Target, a minor tail protein from the Burkholderia cepacia complex (possibly one domain of it): MTLKTSGLDFKRFYNDSKFWHEDTYNDDVLLHVDGRVLSPDADPSGVKDNAVVEIRSGWVDNIPADVAGGADGMSLKNYFLHWQKQQSTATLVVECPREYLEAVIAAVTATGGKVQGSGQ
Starting antibody Fv, heavy and light chains: VH: EVQLVESGGSVVQPGRALRLSCAASGIAIYRMNIYWVRQAPGKGLEWLGYILNDDGDTYYADSVKGRFTISRDNSKNTLYLQMNSLRIEDTAVYYCAKTAHAKIPPEKPVPVWGQGTTVTVSS VL: QSVLTQPRSVSGSPGQSVTISCTGTSSDVRNLYYVSWYQQHPGKAPKFMIYDTSKRPSGVPDRFSGSKSGNTASLIISGLQAEDEADYYCSSLTDSLKLVFGGGTQLTVL

Here is the predicted structure of the unmutated complex.
Amino acid sequence: MTLKTSGLDFKRFYNDSKFWHEDTYNDDVLLHVDGRVLSPDADPSGVKDNAVVEIRSGWVDNIPADVAGGADGMSLKNYFLHWQKQQSTATLVVECPREYLEAVIAAVTATGGKVQGSGQ
Amino acid sequence: EVQLVESGGSVVQPGRALRLSCAASGIAIYRMNIYWVRQAPGKGLEWLGYILNDDGDTYYADSVKGRFTISRDNSKNTLYLQMNSLRIEDTAVYYCAKTAHAKIPPEKPVPVWGQGTTVTVSS
Amino acid sequence: QSVLTQPRSVSGSPGQSVTISCTGTSSDVRNLYYVSWYQQHPGKAPKFMIYDTSKRPSGVPDRFSGSKSGNTASLIISGLQAEDEADYYCSSLTDSLKLVFGGGTQLTVL
């Protein structure tokens, strides 16, 4: 199954340093950008934000331990899906008066969020 | 070290079927884009098709589409070429090969070519 | 008819340089992608000399180099040696993800 995404999301993925350490590498990657093969010499940053990027093949190795459940390697398609899933969550630190802490926790929980940290 | 070794070539009559194997070592078969290529006696190289890594999408040359099927068995780390309705013009040395298609830095491609297996179709 | 055109033969003297061209002749190869070059001695399997247009596999001497300009790729062999006498093929990927080979070039070393 070919994965399709936008040029914007593709570029955000490839520029996310949490997913690409110095020893993370790939092989046998084939991409289409608006139906044409992305040249091996092309800079991915030149892909238009609204282009349709298709991941046709690819394998990634030496994956950072904290981004994909400890896997050493996986397909580029699955690696992008792991990245994409992480984009759907946000983490923030809230400072509030102690008398409002339970109300803040309740509001986060009511909207599907999770609360971690001290209850101080 | 990555290696590809073809086997299964033989002498067969026209109209028969034959399955070739390409055994991989040093790398998992499902990580590679692997090609089948043949060379008839005295002729050049002819691409037959390949299988892409991960989902295993297959592509075929028009000359063999409908007669040849590429598949793989991940548990045996082996690629197959099923050849049906063989013709005299299918006589050739058959190779499997992996070439590097990666160019999304950083990359570490491993291009490999097998030694070949000979198929002779004659009556 | 091959969609990648190579000269039928080229020749050179030991120590000289030769260039083997590989030119796309149809709309499918208006752009050459992932050009590879292969050397084949008589009775032997082909061997990768260049992949990804200009990269050398381990064990290939640096006197072999590759380049591309427009719809033409080139294999340049400098410092010719007797063992370089062989057939040379190019290949390119098309936008439809098919692989195409050139017809081959016979290199003769004087």

Minor tail proteins are components of phage tails. The site combines strands (Y25–D27, L30–H32, R56–W59) with nearby loops and parts of helices. Its character is mixed: greasy and aromatic surface at Y14, V29, L30, L31, V37 and P40, acids at D27, D28 and D61, and bases at R36, R56 and K77.

In the starting design, heavy CDR-H3 runs along Y14 and Y25–L31, while CDR-H1 and CDR-H2 cover D28, S57–D61, S75 and K77. The light chain covers L30, H32 and R36–P40. Residues are numbered sequentially along each chain. Structures and rankings alike are computed, not measured, so real binding could turn out differently. The starting design is the first current lead.

## Round 1: heavy P105A + light Y34S

Heavy P105, in CDR-H3, only grazes target N26. Light Y34, in CDR-L1, lies against L30, V37 and P40. The edits trim both side chains.

The pair ranks about level in silico, and the current lead stays. A105 now rests on Y25, but S34 keeps only a slight touch on P40. Small CDR-H3 shifts add contacts to L30, P40 and Y14, which may offset the lost tyrosine surface.

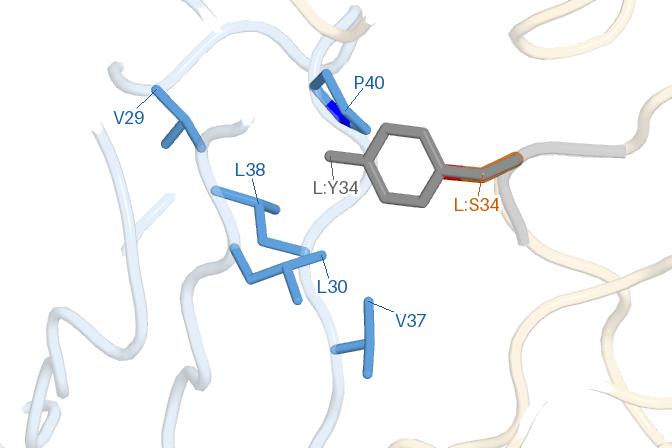
Close-up of light Y34S, with the old side chain in gray, the new one in orange and target residues V29, L30, V37, L38 and P40 in blue. Each close-up shows one of several predicted models, with close polar atoms joined by dashes; some don't hold up in repeat predictions, and the text doesn't count them.

## Round 2: heavy N53G + light Y34K

Heavy N53, in CDR-H2, packs against G58, and its side chain hydrogen-bonds to that residue's backbone. Light Y34 is again the tyrosine over L30, V37 and P40.

Computed binding goes down sharply, so the lead is unchanged. G53 has little more than a brush with S57. K34 forms a salt bridge with D41 and touches P40, but leaves L30 and V37. Heavy D54 also loses S75. Glycine has no side chain to replace asparagine's polar contact, a likely part of the cost, though the edits are not separated.

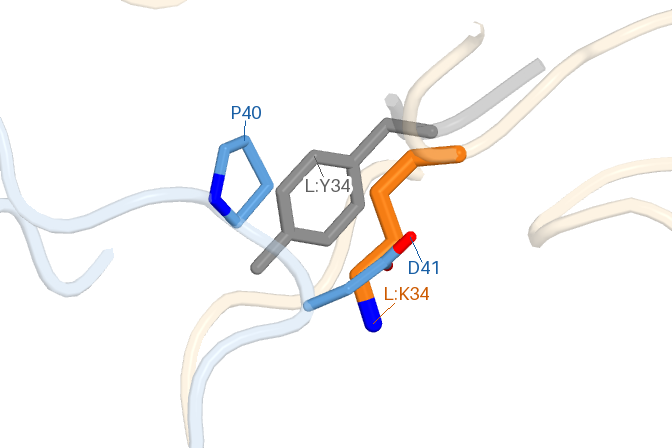
Close-up of light Y34K near target P40 and D41, with the old binder laid onto the new pose.

## Round 3: heavy L52Y + heavy K98M

Heavy L52, in CDR-H2, packs on S57. Heavy K98, in CDR-H3, forms salt bridges with D27 and D28. One edit brings in a larger aromatic, the other removes a positive charge.

This version underperforms badly in silico and is not carried forward. The model settles on no reliable placement for either new side chain, so contacts cannot explain the drop. Losing the lysine's charge opposite two acids is a plausible contributor.

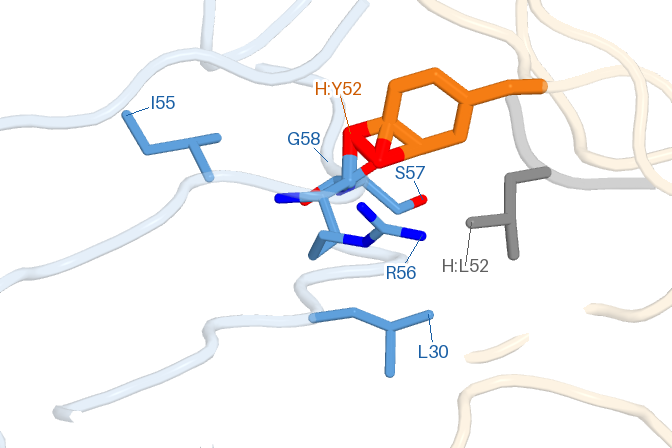
Close-up of heavy L52Y with target residues L30, I55, R56, S57 and G58.

## Round 4: light N31D + light Y33F

Both positions are in CDR-L1. Light N31 just reaches R36, while light Y33 packs on V37 and S39. The edits add an acid and remove a hydroxyl.

The ranking hardly moves, and the current lead remains. D31 gains a salt bridge with R36, and F33 keeps the packing on V37 and S39. The tyrosine's hydroxyl had no listed target bond to lose, which probably helps phenylalanine pass as a substitute.

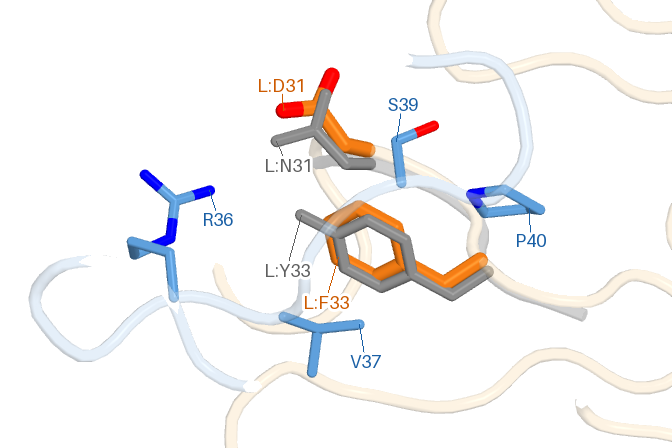
Close-up of light Y33F and light N31D with target residues R36, V37, S39 and P40.

## Round 5: heavy I104R + light D95N

Heavy I104, in CDR-H3, packs on F10, Y14, V29, L31 and L76, and its backbone bonds to N26. Light D95, in CDR-L3, has a backbone bond to H32, a salt bridge with R36 and a side-chain bond to the backbone of V37.

Computed binding goes up, and this pair becomes the current lead. R104 packs on Y14 and W20 and hydrogen-bonds to the backbone of Y14. N95 gives up the salt bridge but stays packed on R36, bonding to the backbones of G35 and V37. Nearby, heavy K103 gains backbone bonds to Y14 and N26, while P106 loses its own to N26. Arginine's length and polarity may suit this mixed surface, but the pair shares the credit.

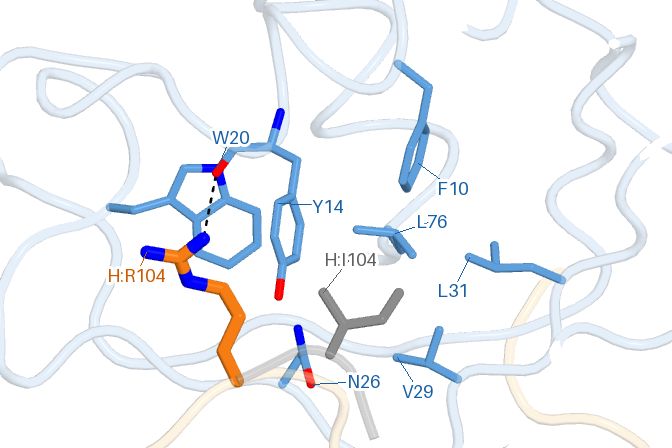
Close-up of heavy I104R with target residues F10, Y14, W20, N26, V29, L31 and L76.

## Round 6: heavy N33G + light Y33N

Heavy N33, in CDR-H1, packs on D28, exchanges backbone and side-chain hydrogen bonds with it, and also bonds to S57. Light Y33 packs on V37 and S39.

The pair ranks worse in silico, leaving the lead in place. G33 retains only the backbone bond to D28, and N33 on the light chain keeps V37 but not S39. Heavy D54 also loses its salt bridge with K77. Two side chains have shrunk, and the missing polar and packing contacts likely both matter.

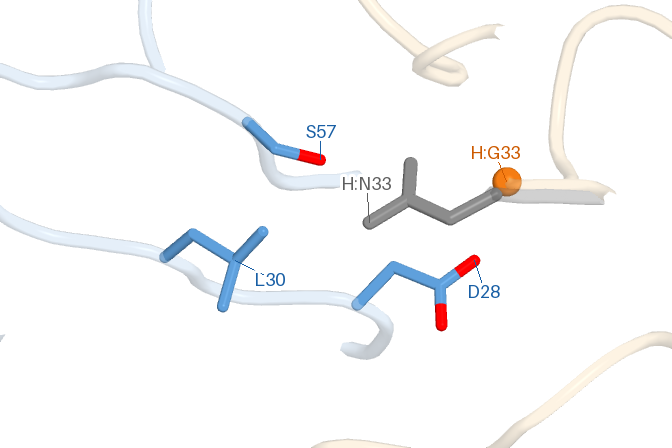
Close-up of heavy N33G with target residues D28, L30 and S57.

## Round 7: heavy K103F + heavy R104I

These neighbors sit in CDR-H3. K103 packs on V29, makes backbone bonds to Y14 and N26, and reaches the backbone of S39 with its side chain. R104 packs on Y14 and W20 and bonds to the backbone of Y14.

Computed binding stays about even, so neither edit is kept. F103 packs on F10, V29, L31, L38 and P44, while I104 holds Y14 but loses W20. The phenylalanine's greasy contacts may be balanced by what the arginine gives up.

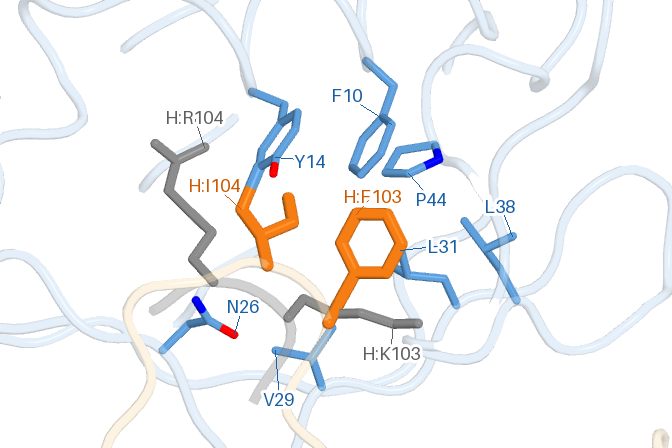
Close-up of heavy K103F and heavy R104I with target residues F10, Y14, N26, V29, L31, L38 and P44.

## Round 8: heavy L52W + heavy H101F

Heavy L52 still packs on S57. Heavy H101, in CDR-H3, packs on D28 and L30 and makes backbone bonds to D27, D28 and V29. Both edits introduce large aromatics.

The result ranks far worse, and the current lead stands. W52 still meets S57, and F101 spreads over D28, V29, L30 and S57. Yet heavy N33 loses its hydrogen bonds to D28, and N53 comes away from G58. The added bulk may disturb these neighbors, though the pair does not show which edit is responsible.

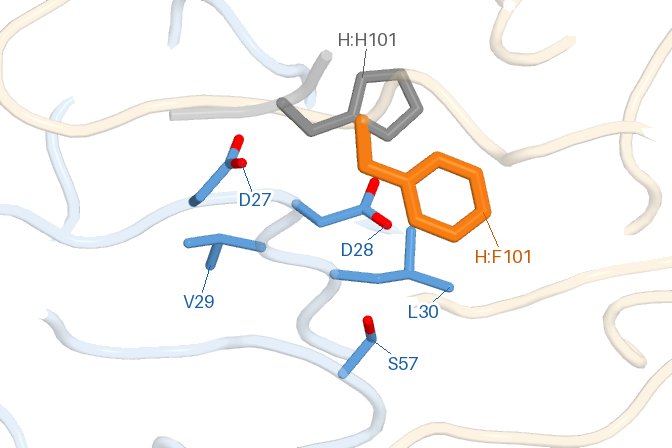
Close-up of heavy H101F with target residues D27, D28, V29, L30 and S57.

## Round 9: heavy R31K + heavy K103F

Heavy R31, in CDR-H1, packs on W59 and forms a salt bridge with D61. Heavy K103 has the contacts described in round 7. This time R104 stays.

The pair outperforms the lead in silico and replaces it. K31 preserves both of the arginine's contacts. F103 packs on Y14, V29, L31 and P44, with its backbone still bonded to N26. Heavy N53 also gains a bond to the backbone of D28. Phenylalanine probably suits this greasy patch better than lysine, but K31 changed too.

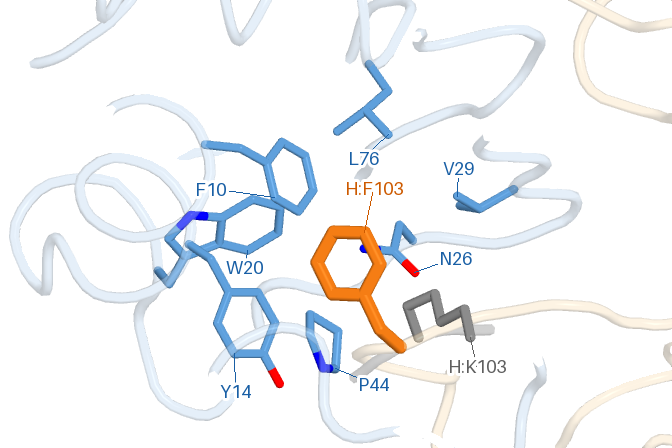
Close-up of heavy K103F with target residues F10, Y14, W20, N26, V29, P44 and L76.

## Round 10: heavy F103E + light N95D

Heavy F103 packs on Y14, V29, L31 and P44. Light N95 packs on R36, with hydrogen bonds to H32 and the backbone of V37. The edits put an acid at each position.

Computed binding goes down, and the lead is retained. D95 regains its salt bridge with R36, but E103 keeps only backbone bonding to N26. A charged side chain is a likely mismatch for the surface that phenylalanine covered.

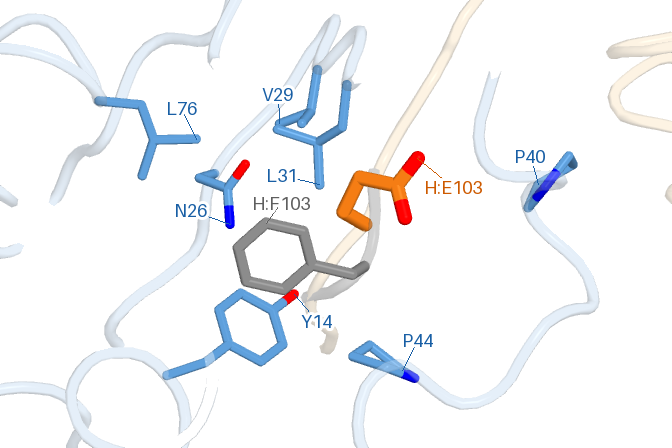
Close-up of heavy F103E with target residues Y14, N26, V29, L31, P40, P44 and L76.

## Round 11: heavy N33H + light Y34F

Heavy N33 bonds to D28 and S57. Light Y34 packs on L30, V37 and P40, and now also hydrogen-bonds to the backbones of V29 and L38.

This version ranks worse, so the lead does not change. H33 keeps the asparagine's contacts and adds packing on L30 and S57. F34 keeps its packing but loses both hydrogen bonds, as expected without a hydroxyl. That loss may explain the drop, although histidine's larger size could contribute.

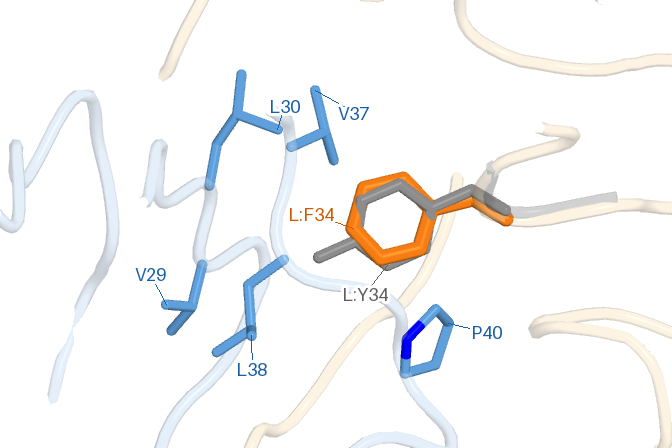
Close-up of light Y34F with target residues V29, L30, V37, L38 and P40.

## Round 12: heavy A100S + heavy P105A

Both residues are in CDR-H3 and have only marginal contact: A100 with D27 and D28, P105 with Y25 and N26.

The ranking is essentially flat, and the current lead holds. S100 gains a hydrogen bond to D27, while A105 remains as peripheral as the proline. The contacts do not show why the extra bond brings no computed gain.

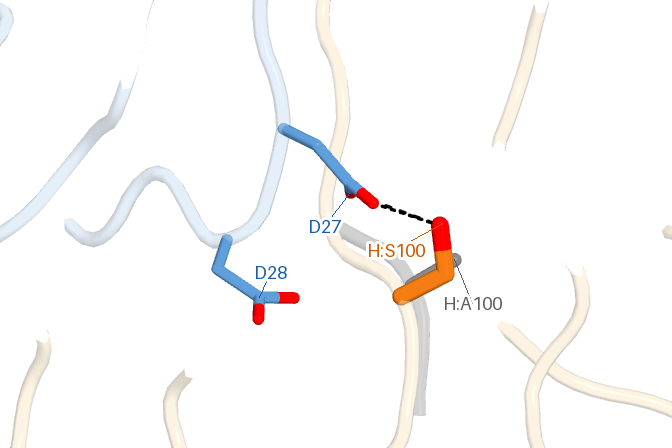
Close-up of heavy A100S with target residues D27 and D28.

## Round 13: heavy K98N + heavy P106I

Heavy K98 forms salt bridges with D27 and D28. Heavy P106, also in CDR-H3, packs on Y25 and D27.

The pair underperforms in silico and is set aside. N98 has no lasting contact with the target, while I106 packs on D23 and Y25. New hydrogen bonds from heavy N53, T99 and H101 to D27 or D28 do not rescue the ranking. Replacing a positive charge with a neutral side chain beside two acids is the likeliest cost.

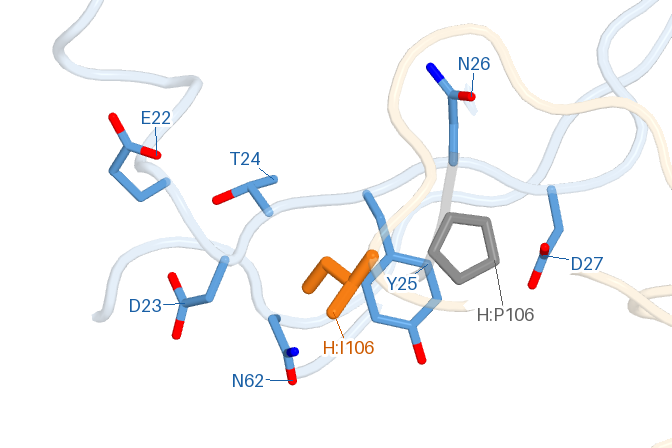
Close-up of heavy P106I with target residues E22, D23, T24, Y25, N26, D27 and N62.

## Round 14: heavy D54G + heavy E107P

Heavy D54, in CDR-H2, bonds to S75 and forms a salt bridge with K77. Heavy E107, in CDR-H3, has no settled target contact.

Computed binding is nearly unchanged, and the lead carries on. G54 merely skims W59 and S75, while P107 packs on Y25. Heavy D55 loses its bond to the backbone of M1 but keeps its salt bridge with K77, which may soften the loss of D54's charge.

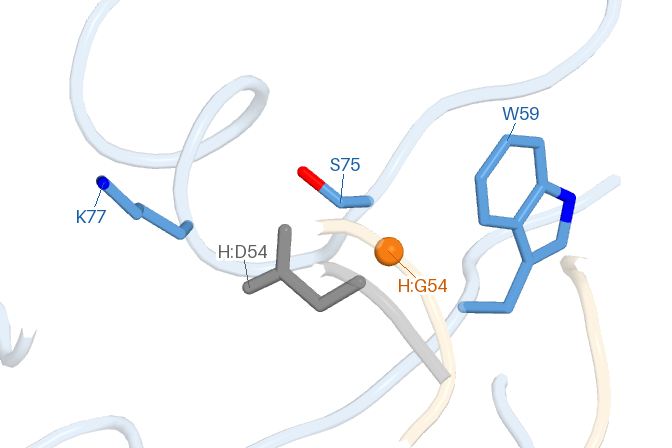
Close-up of heavy D54G with target residues W59, S75 and K77.

## Round 15: heavy P106G + heavy P109S

Both prolines are in CDR-H3. P106 packs on Y25 and D27, while P109 has no stable contact with the target.

The edited version ranks on par with the lead, which stays. G106 makes only faint contact with Y25 and N26, but S109 packs on D27 and heavy H101 gains a backbone bond to D28. These small gains may offset the lost proline packing.

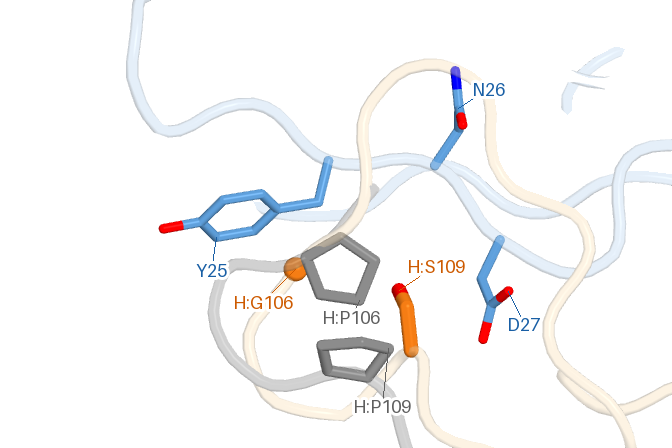
Close-up of heavy P106G and heavy P109S with target residues Y25, N26 and D27.

## Round 16: heavy N33S + light Y34T

Heavy N33 again holds D28 and S57. Light Y34 again packs on L30, V37 and P40 and bonds to the backbones of V29 and L38.

Computed binding falls steeply, and the edits are dropped. S33 keeps its backbone bond and packing at D28 but loses the side-chain bonds to D28 and S57. T34 keeps only P40. Heavy R104 also loses its bonds to N26. Both replacements are smaller, which probably costs reach and surface on each chain.

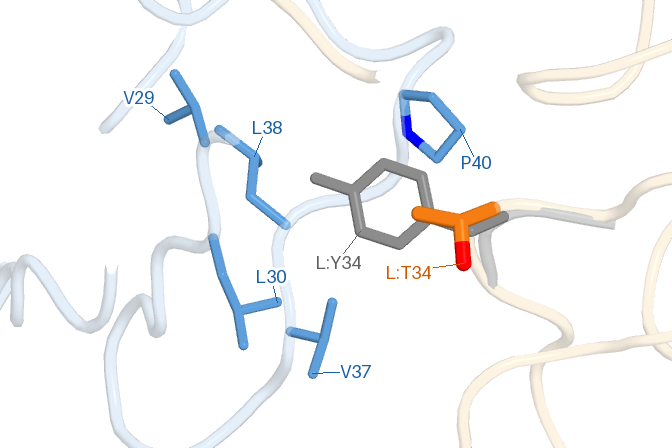
Close-up of light Y34T with target residues V29, L30, V37, L38 and P40.

## Final design

The lead from round 9 is the overall best, ranking far better than the start in silico. It carries heavy R31K, K103F and I104R with light D95N.

Final heavy and light chains: VH: EVQLVESGGSVVQPGRALRLSCAASGIAIYKMNIYWVRQAPGKGLEWLGYILNDDGDTYYADSVKGRFTISRDNSKNTLYLQMNSLRIEDTAVYYCAKTAHAFRPPEKPVPVWGQGTTVTVSS VL: QSVLTQPRSVSGSPGQSVTISCTGTSSDVRNLYYVSWYQQHPGKAPKFMIYDTSKRPSGVPDRFSGSKSGNTASLIISGLQAEDEADYYCSSLTNSLKLVFGGGTQLTVL

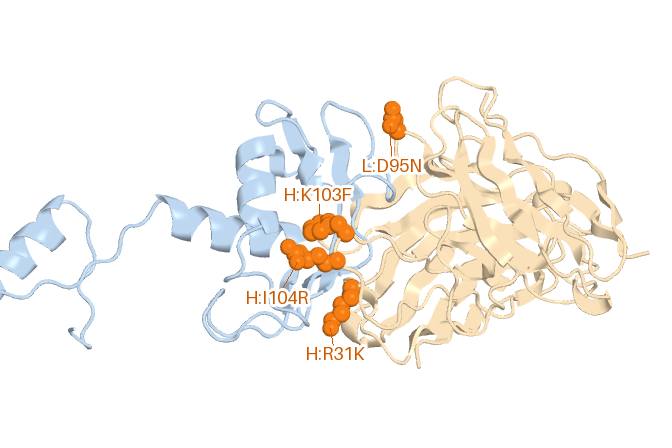
The whole final complex, with the target in pale blue, the binder in pale orange and the side chains that differ from the start as orange spheres.

## What this target wants from a binder

The predictions favor a heavy chain that matches the target's acids. At 98, a lysine facing D27 and D28 looks valuable, since both neutral replacements rank lower, though each came with another edit. At 31, lysine and arginine make the same contacts with W59 and D61.

At heavy 103, an aromatic such as phenylalanine suits Y14, V29, L31 and P44, and glutamate looks like a poor choice. It appears to work best with arginine at 104, which reaches Y14 and W20.

Heavy N33 is best kept: glycine, histidine and serine all appear in lower-ranking pairs. Heavy L52 should probably stay modest in size, as both pairs with a larger aromatic there fall sharply. N53 also looks worth keeping for its polar contacts near G58, on the evidence of one paired edit.

On the light chain, tyrosine at 34 combines packing with hydrogen bonding. Lysine, phenylalanine and threonine there accompany losses, but serine was tolerated in the starting design, so the need may depend on context. At 33, an aromatic over V37 seems sensible. At 95, asparagine is the better-supported choice, although it was never tested alone.

Heavy 100, 105 and 107 look more permissive, as does 54 while D55 still holds K77. The main things to avoid are acid on the greasy patch, lost charge beside D27 and D28, and extra bulk at heavy 52.